Antibody variants against Suppressor of fused (SUFU)

The target is Suppressor of fused protein, SUFU: MSTPESATVAFPHNWTADLLKTLPMIAPARQFTYPRQIAGEEDTLARGALLLMVRPPAGGSFLATCALGFTDPSVPSGLFPCPNPDELCAVAGGYAYIIDTLQPERSTHIPLKPVVEVLPVPSHHLLVFTGFHTIYAWGANGQAWHTQRLSWEGIRITGIEGDALHGTGWNMLTDQDVPFTVDLRNGQHQGGGFS

The starting antibody Fv, with each chain numbered sequentially, is: VH: QVQLVQSGAEVKKPGASVKVSCKASGYTSDSYYIHWVRQAPGQGLEWMGYIDVTNDNTKYNEKFRGKATMTSDTSASTAYMELSSLRSDDTAVYYCARSGVPLNPYYYWGQGTTVTVSS VL: DIVMTQSPSTLSASVGDRVTITCKASQDIDDSLAWYQQKPGKAPKLLISDANTLISGVPSRFSGSGSGTEFTLTISSLQPDDFATYFCQQLLNYPATFGQGTKLEIK

Predicted complex (target, then binder):
Amino acid sequence: MSTPESATVAFPHNWTADLLKTLPMIAPARQFTYPRQIAGEEDTLARGALLLMVRPPAGGSFLATCALGFTDPSVPSGLFPCPNPDELCAVAGGYAYIIDTLQPERSTHIPLKPVVEVLPVPSHHLLVFTGFHTIYAWGANGQAWHTQRLSWEGIRITGIEGDALHGTGWNMLTDQDVPFTVDLRNGQHQGGGFS
Amino acid sequence: QVQLVQSGAEVKKPGASVKVSCKASGYTSDSYYIHWVRQAPGQGLEWMGYIDVTNDNTKYNEKFRGKATMTSDTSASTAYMELSSLRSDDTAVYYCARSGVPLNPYYYWGQGTTVTVSS
Amino acid sequence: DIVMTQSPSTLSASVGDRVTITCKASQDIDDSLAWYQQKPGKAPKLLISDANTLISGVPSRFSGSGSGTEFTLTISSLQPDDFATYFCQQLLNYPATFGQGTKLEIK
């Protein structure tokens, strides 16, 4: 469904970034971990990480270490620009982190576990995230909306027509993929498979 | 109704092989995964792997790589698991179970197939 | 591999009792955890997905909670039909490991 590495840049952005295979040999002065590592709490980096060298327009480059969520290759990893040109979205095994590249200690973990598709919607200035159960939209000023549950497990986006996002959600009682629509302006839905 | 029906019990000698089937019926979704789960006598459940019935892609628990081979016949709505070079410690009940995506819980289970390996 | 450890291994209780079964993951699995019930000679039955979401048709006396590494299954008032073995399963990473089980027996 989604192909995070084939992304055409849908939003302008003020930063550049490179995915790294390994840690740099010379430790960068500025480093940030997502989620933030707190002493005495569980080590989310045990699953591995997506490593980024991020170059914001000001404040100097930094290494971003983004903890992996799921290790299944069917969930995405990659980089996406955001409606806010100073924000970066890093997706690591379906865990999506919005990073303020001017203040990298500020971040938001998108509350979908996992994100299975990232869909830029420039016409509405949204970065839309599809999970197993709900759809979440990120705008220039933060969260735009989050749907109610649309599916027992699994969502497929089938298209956008005007302000309507079309998709299907799975109903476990009937084993049917049931159509829904979501209003891109506010996240209200009709239909879907959760019942 | 949605069902997974497995082939019957098997008794085998060490060194033999066995092929267990799991037939799906009552489904209206065209995309799903069949997982295989082992339960040795008096033991818990052990995930063996899955097959994506739409494209035959598989994922194995490394403990069972080379022991188990998972295949499917989409035209017959049937998944198979073959166990090779059977040993007495392969004696177990083998379940098939279904999910819509790979890292999701199993909403439907087969009744289990008892494989007994004795000399 | 992520190890799932259940406690207790066996629990004796009476009809009407409130019981709690715990499951601990060897590393953070967020909320990627399912609970199953298994009766003798039968296949497991899914009770709870995503740590706390009750599956349609499962009695409301069942509930789940937790995230990260510690999870609980609670039965608020035991019924005769609830005496069974319970398994947790982590679903974050392969292999998708189960706990060793908790047998709930009539006292």

All structures and outcomes here are computed, not measured, with each substitution judged by how a model rates the predicted interface.

What happens on changing light-chain Asn93 to Thr? This CDR-L3 asparagine rests against target Thr71 and hydrogen-bonds to it. The substitution is predicted to be harmless but no help, so the starting design remains the baseline, the best design so far. Threonine also bonds to target Thr71, which suggests that either small polar side chain can do the job.

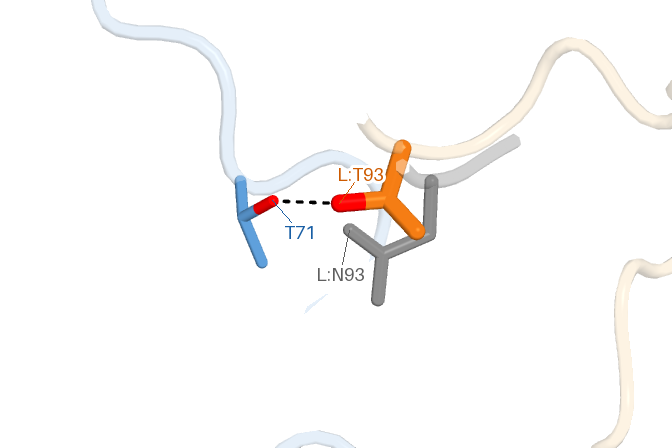
Light-chain Asn93 to Thr beside target Thr71, with the old side chain in gray, the new one in orange and the target in blue. Dashes in these pictures mark polar contacts in a single prediction; the discussion ignores those that don't recur across predictions.

How does heavy-chain Tyr107 to Asn fare? In CDR-H3, the tyrosine hydrogen-bonds to target Glu153 and lies against Glu153, Trp170 and Met172. The variant underperforms badly in silico and is set aside. No reliable binding pose emerges, so its contacts cannot be described. Asparagine is polar but much smaller, and probably cannot span the surface that the ring covers.

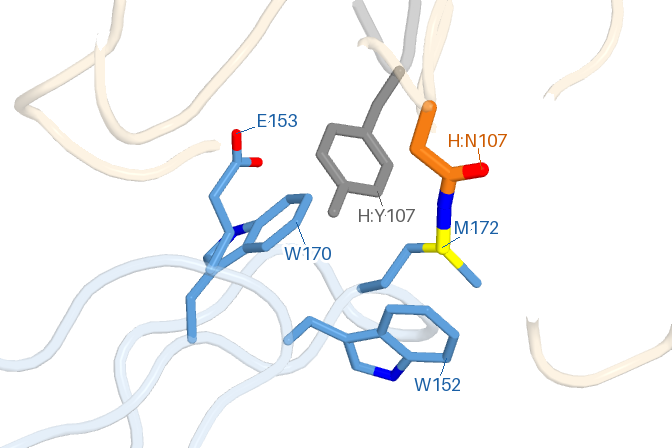
Heavy-chain Tyr107 to Asn, with target Trp152, Glu153, Trp170 and Met172.

What about heavy-chain Asn104 to Tyr, in the same loop, where the asparagine touches target Phe132 and Glu153? The predicted effect is neutral, and the baseline stands. The tyrosine hydrogen-bonds to target Arg149 and the Trp152 backbone, and meets Trp152, Glu153, Trp170 and Met172. The antibody also shifts, gaining contacts around target Met172 and Leu173 while giving up others at Phe70, Phe132 and Asp175. The gains and losses plausibly cancel.

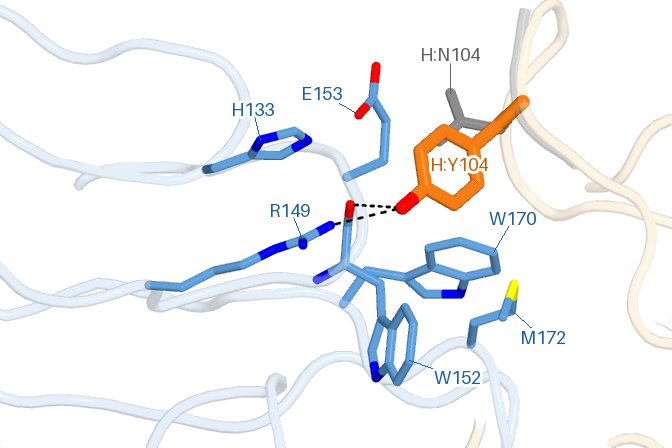
Heavy-chain Asn104 to Tyr, with the old binder laid onto the new pose near target Arg149, Trp152, Glu153, Trp170 and Met172.

Heavy-chain Arg98, at the base of CDR-H3, forms a salt bridge with target Asp175, so what follows from changing Arg98 to His? This is predicted to be very harmful, and arginine stays. The variant cannot be placed on the target with confidence. Histidine is shorter and mostly uncharged at neutral pH, making loss of the salt bridge a likely cause.

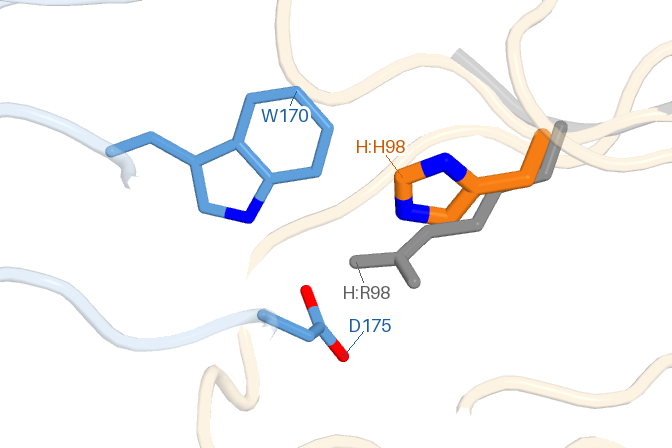
Heavy-chain Arg98 to His, with target Trp170 and Asp175.

What does light-chain Thr53 to Tyr do in CDR-L2, where the threonine only grazes target Arg149 and Trp152? The variant runs level with the baseline in silico and is not kept. The ring settles against target Arg149, and light-chain Asp28 picks up a salt bridge with target Arg47. These additions apparently count for little.

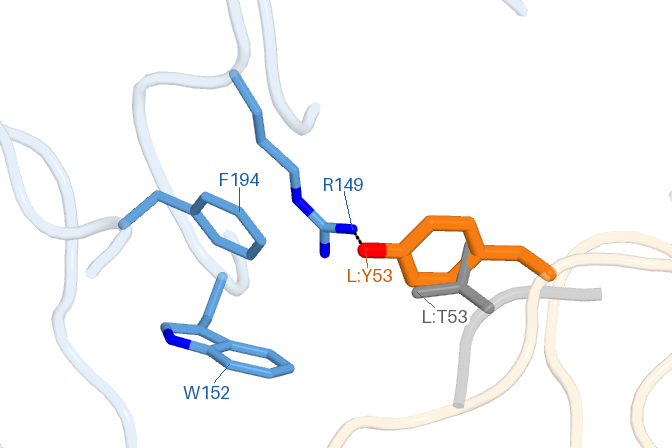
Light-chain Thr53 to Tyr, with target Arg149, Trp152 and Phe194.

How does the design respond to heavy-chain Ser29 to Lys? This CDR-H1 serine meets target Asp175 through a hydrogen bond between their backbones. The variant outperforms the baseline by a wide margin in silico and replaces it. The lysine lies along target Trp170 and Asp175 and forms a salt bridge with Asp177. A long hydrocarbon stem with a positive tip seems well suited to a patch where an aromatic ring sits beside acidic groups.

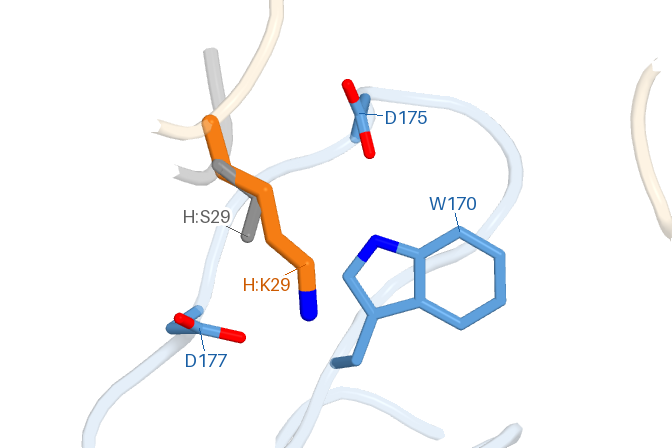
Heavy-chain Ser29 to Lys, with target Trp170, Asp175 and Asp177.

With that lysine in place, what comes of heavy-chain Tyr108 to Lys? The CDR-H3 tyrosine leans on target Trp170 and hydrogen-bonds to the Met172 backbone. The substitution is predicted to be harmful and is dropped. The new lysine finds no lasting partner, and light-chain Ser56 loses contact with target Met172. This position probably depends on the tyrosine's ring and hydrogen bond, which a positive charge does not replace.

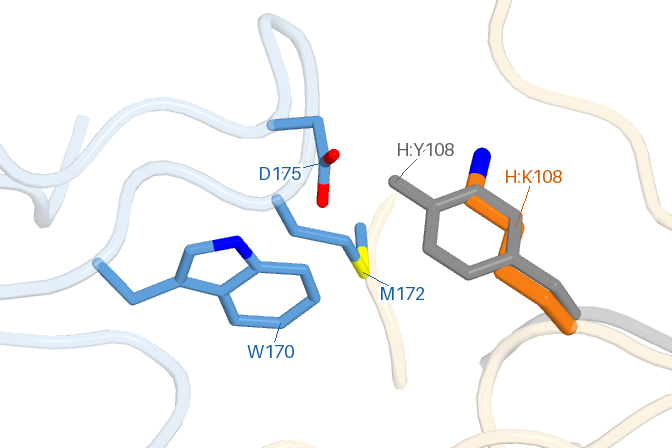
Heavy-chain Tyr108 to Lys, with target Trp170, Met172 and Asp175.

And heavy-chain Gly100 to Lys, where the CDR-H3 glycine uses its backbone to hydrogen-bond to target Glu153? This substitution is predicted to be helpful and joins the baseline. The lysine contacts target Glu153 and Trp170 and forms a salt bridge with Asp177. Meanwhile, heavy-chain Lys29 loses its own bridge to that aspartate, and heavy-chain Asp30 ends up near it. Since the bridge merely changes hands, the benefit may come from better placement of the charge, or from filling space that glycine leaves empty.

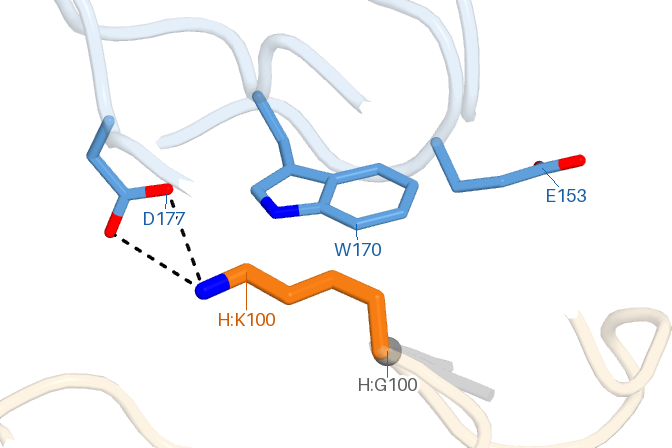
Heavy-chain Gly100 to Lys, with target Glu153, Trp170 and Asp177.

What is the effect of heavy-chain Tyr107 to Ile? In the current baseline, the tyrosine still bonds to target Glu153 and covers Glu153, Trp170 and Met172. In silico the variant underperforms by a large margin, so tyrosine is retained. Isoleucine keeps the contacts with target Trp170 and Met172 but not those with Glu153, and light-chain Ser56 comes away from target Met172. Taken with the asparagine variant, this suggests that the position needs both a broad ring and a polar group with enough reach.

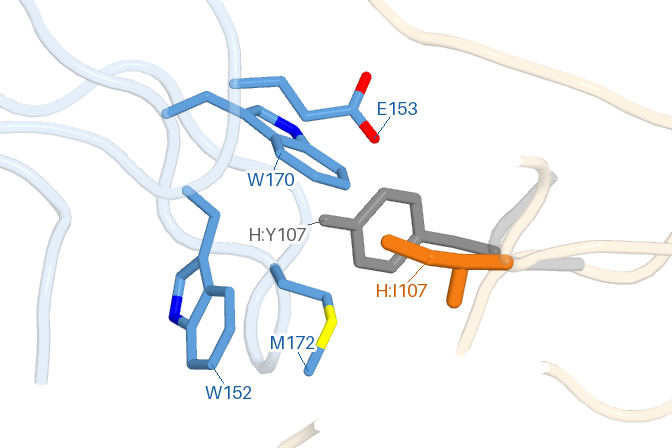
Heavy-chain Tyr107 to Ile, with target Trp152, Glu153, Trp170 and Met172.

Over in CDR-L3, how does light-chain Leu92 to Lys turn out? The leucine sits against target Arg47 and Phe70. The variant outperforms the baseline in silico and is carried forward. Lysine keeps the contact with target Phe70, adds one with Gly69, and hydrogen-bonds to the Gly69 backbone and to Tyr95. Elsewhere, heavy-chain Leu103 reaches target Phe132, light-chain Asp30 meets target Tyr95, and light-chain Asp50 bonds to target His133. Together these gains appear to outweigh the cost of a positive charge near target Arg47.

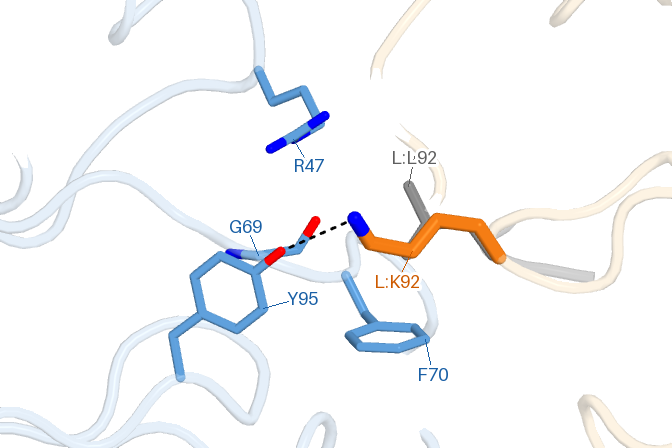
Light-chain Leu92 to Lys, with target Arg47, Gly69, Phe70 and Tyr95.

What follows from heavy-chain Asp30 to Thr, given that this CDR-H1 aspartate lies near the similarly charged target Asp177? The prediction is essentially unchanged, and so is the baseline. Threonine hydrogen-bonds to target Asp177, and heavy-chain Thr28 gains a bond to target Asp175. The contacts look more favorable and do not explain the lack of benefit.

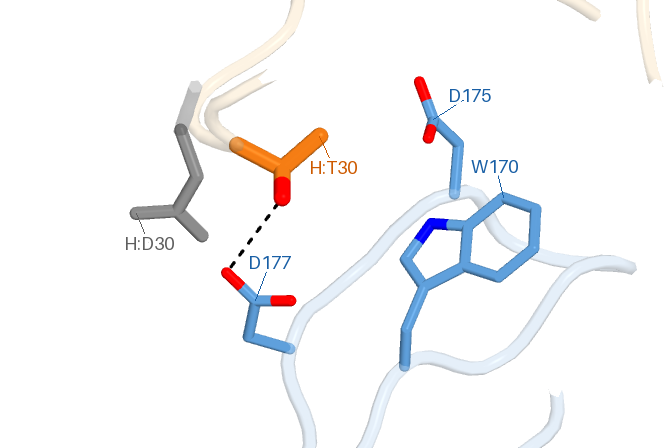
Heavy-chain Asp30 to Thr, with target Trp170, Asp175 and Asp177.

How about heavy-chain Asp30 to Tyr, replacing the same neighbor of target Asp177 with something larger? It is predicted to be harmless, with no advantage, and is not adopted. The tyrosine lies against target Gln176 and Asp177, bonding to the former and to the backbone of the latter. With three such different residues faring alike, this position probably contributes little.

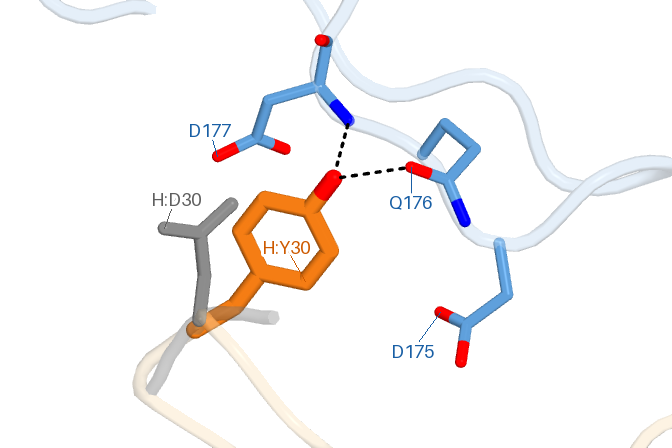
Heavy-chain Asp30 to Tyr, with target Asp175, Gln176 and Asp177.

What does light-chain Ser49 to Met bring to a framework position that just brushes target Glu153? The variant roughly matches the baseline in silico, so serine stays. Methionine reaches target Trp152 and Met172, and heavy-chain Lys100 and Val101 gain backbone hydrogen bonds to target Glu153. However, heavy-chain Tyr107 loses its packing against target Glu153 and Trp170, and light-chain Ile55 leaves target Met172. The added bulk seems to redistribute contacts in an area that is already occupied.

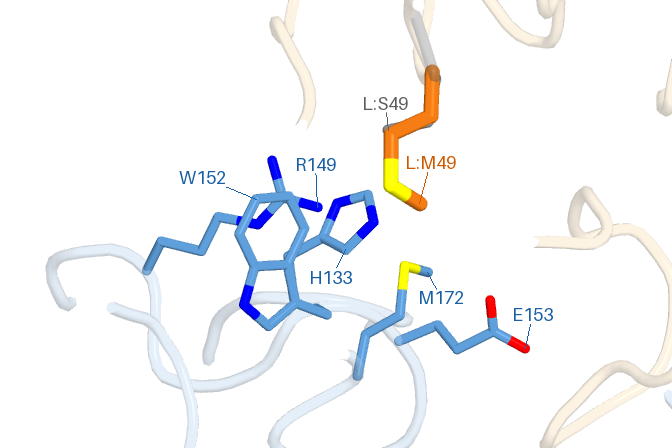
Light-chain Ser49 to Met, with target His133, Arg149, Trp152, Glu153 and Met172.

What happens with heavy-chain Lys59 to His, where the CDR-H2 lysine forms a salt bridge with target Asp72? The substitution is predicted to be neutral, and the baseline keeps lysine. Histidine makes no consistent contact, while light-chain Asp28 gains a backbone hydrogen bond to target Glu42, bringing their negative charges close. The lost bridge appears dispensable, unlike the one made by heavy-chain Arg98.

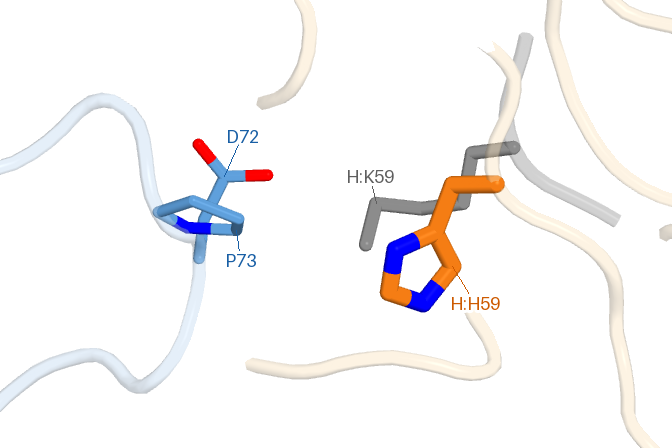
Heavy-chain Lys59 to His, with target Asp72 and Pro73.

The best design combines heavy-chain Ser29 to Lys, heavy-chain Gly100 to Lys and light-chain Leu92 to Lys. It far outperforms the start in silico, and its interface is predicted with confidence.

Its sequence is: VH: QVQLVQSGAEVKKPGASVKVSCKASGYTKDSYYIHWVRQAPGQGLEWMGYIDVTNDNTKYNEKFRGKATMTSDTSASTAYMELSSLRSDDTAVYYCARSKVPLNPYYYWGQGTTVTVSS VL: DIVMTQSPSTLSASVGDRVTITCKASQDIDDSLAWYQQKPGKAPKLLISDANTLISGVPSRFSGSGSGTEFTLTISSLQPDDFATYFCQQLKNYPATFGQGTKLEIK

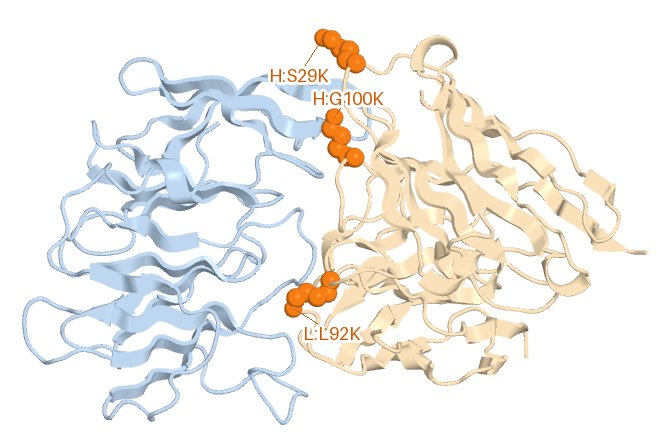
The whole final complex, with SUFU in pale blue, the antibody in pale orange and the side chains that differ from the start as orange spheres.

Against SUFU, the predictions favor a binder anchored by CDR-H3 on the patch formed by target Glu153, Trp170, Met172, Asp175 and Asp177. They favor tyrosine at heavy-chain positions 107 and 108, each combining packing with a hydrogen bond, and long, positive side chains facing the aspartates: heavy-chain Arg98 for target Asp175 and heavy-chain Lys100 for target Asp177. Lysine is also favored at heavy-chain position 29, although the final contacts leave its continuing role unclear. At light-chain position 92, the preference is for a lysine that can lie on target Phe70 while bonding to Gly69 and Tyr95.

The predictions argue against shortening and neutralizing heavy-chain Arg98, or removing the ring from heavy-chain Tyr107 or Tyr108. Heavy-chain positions 30, 59 and 104 and light-chain positions 49, 53 and 93 tolerate the substitutions tried but gain nothing from them, even where the new side chain touches more of the target.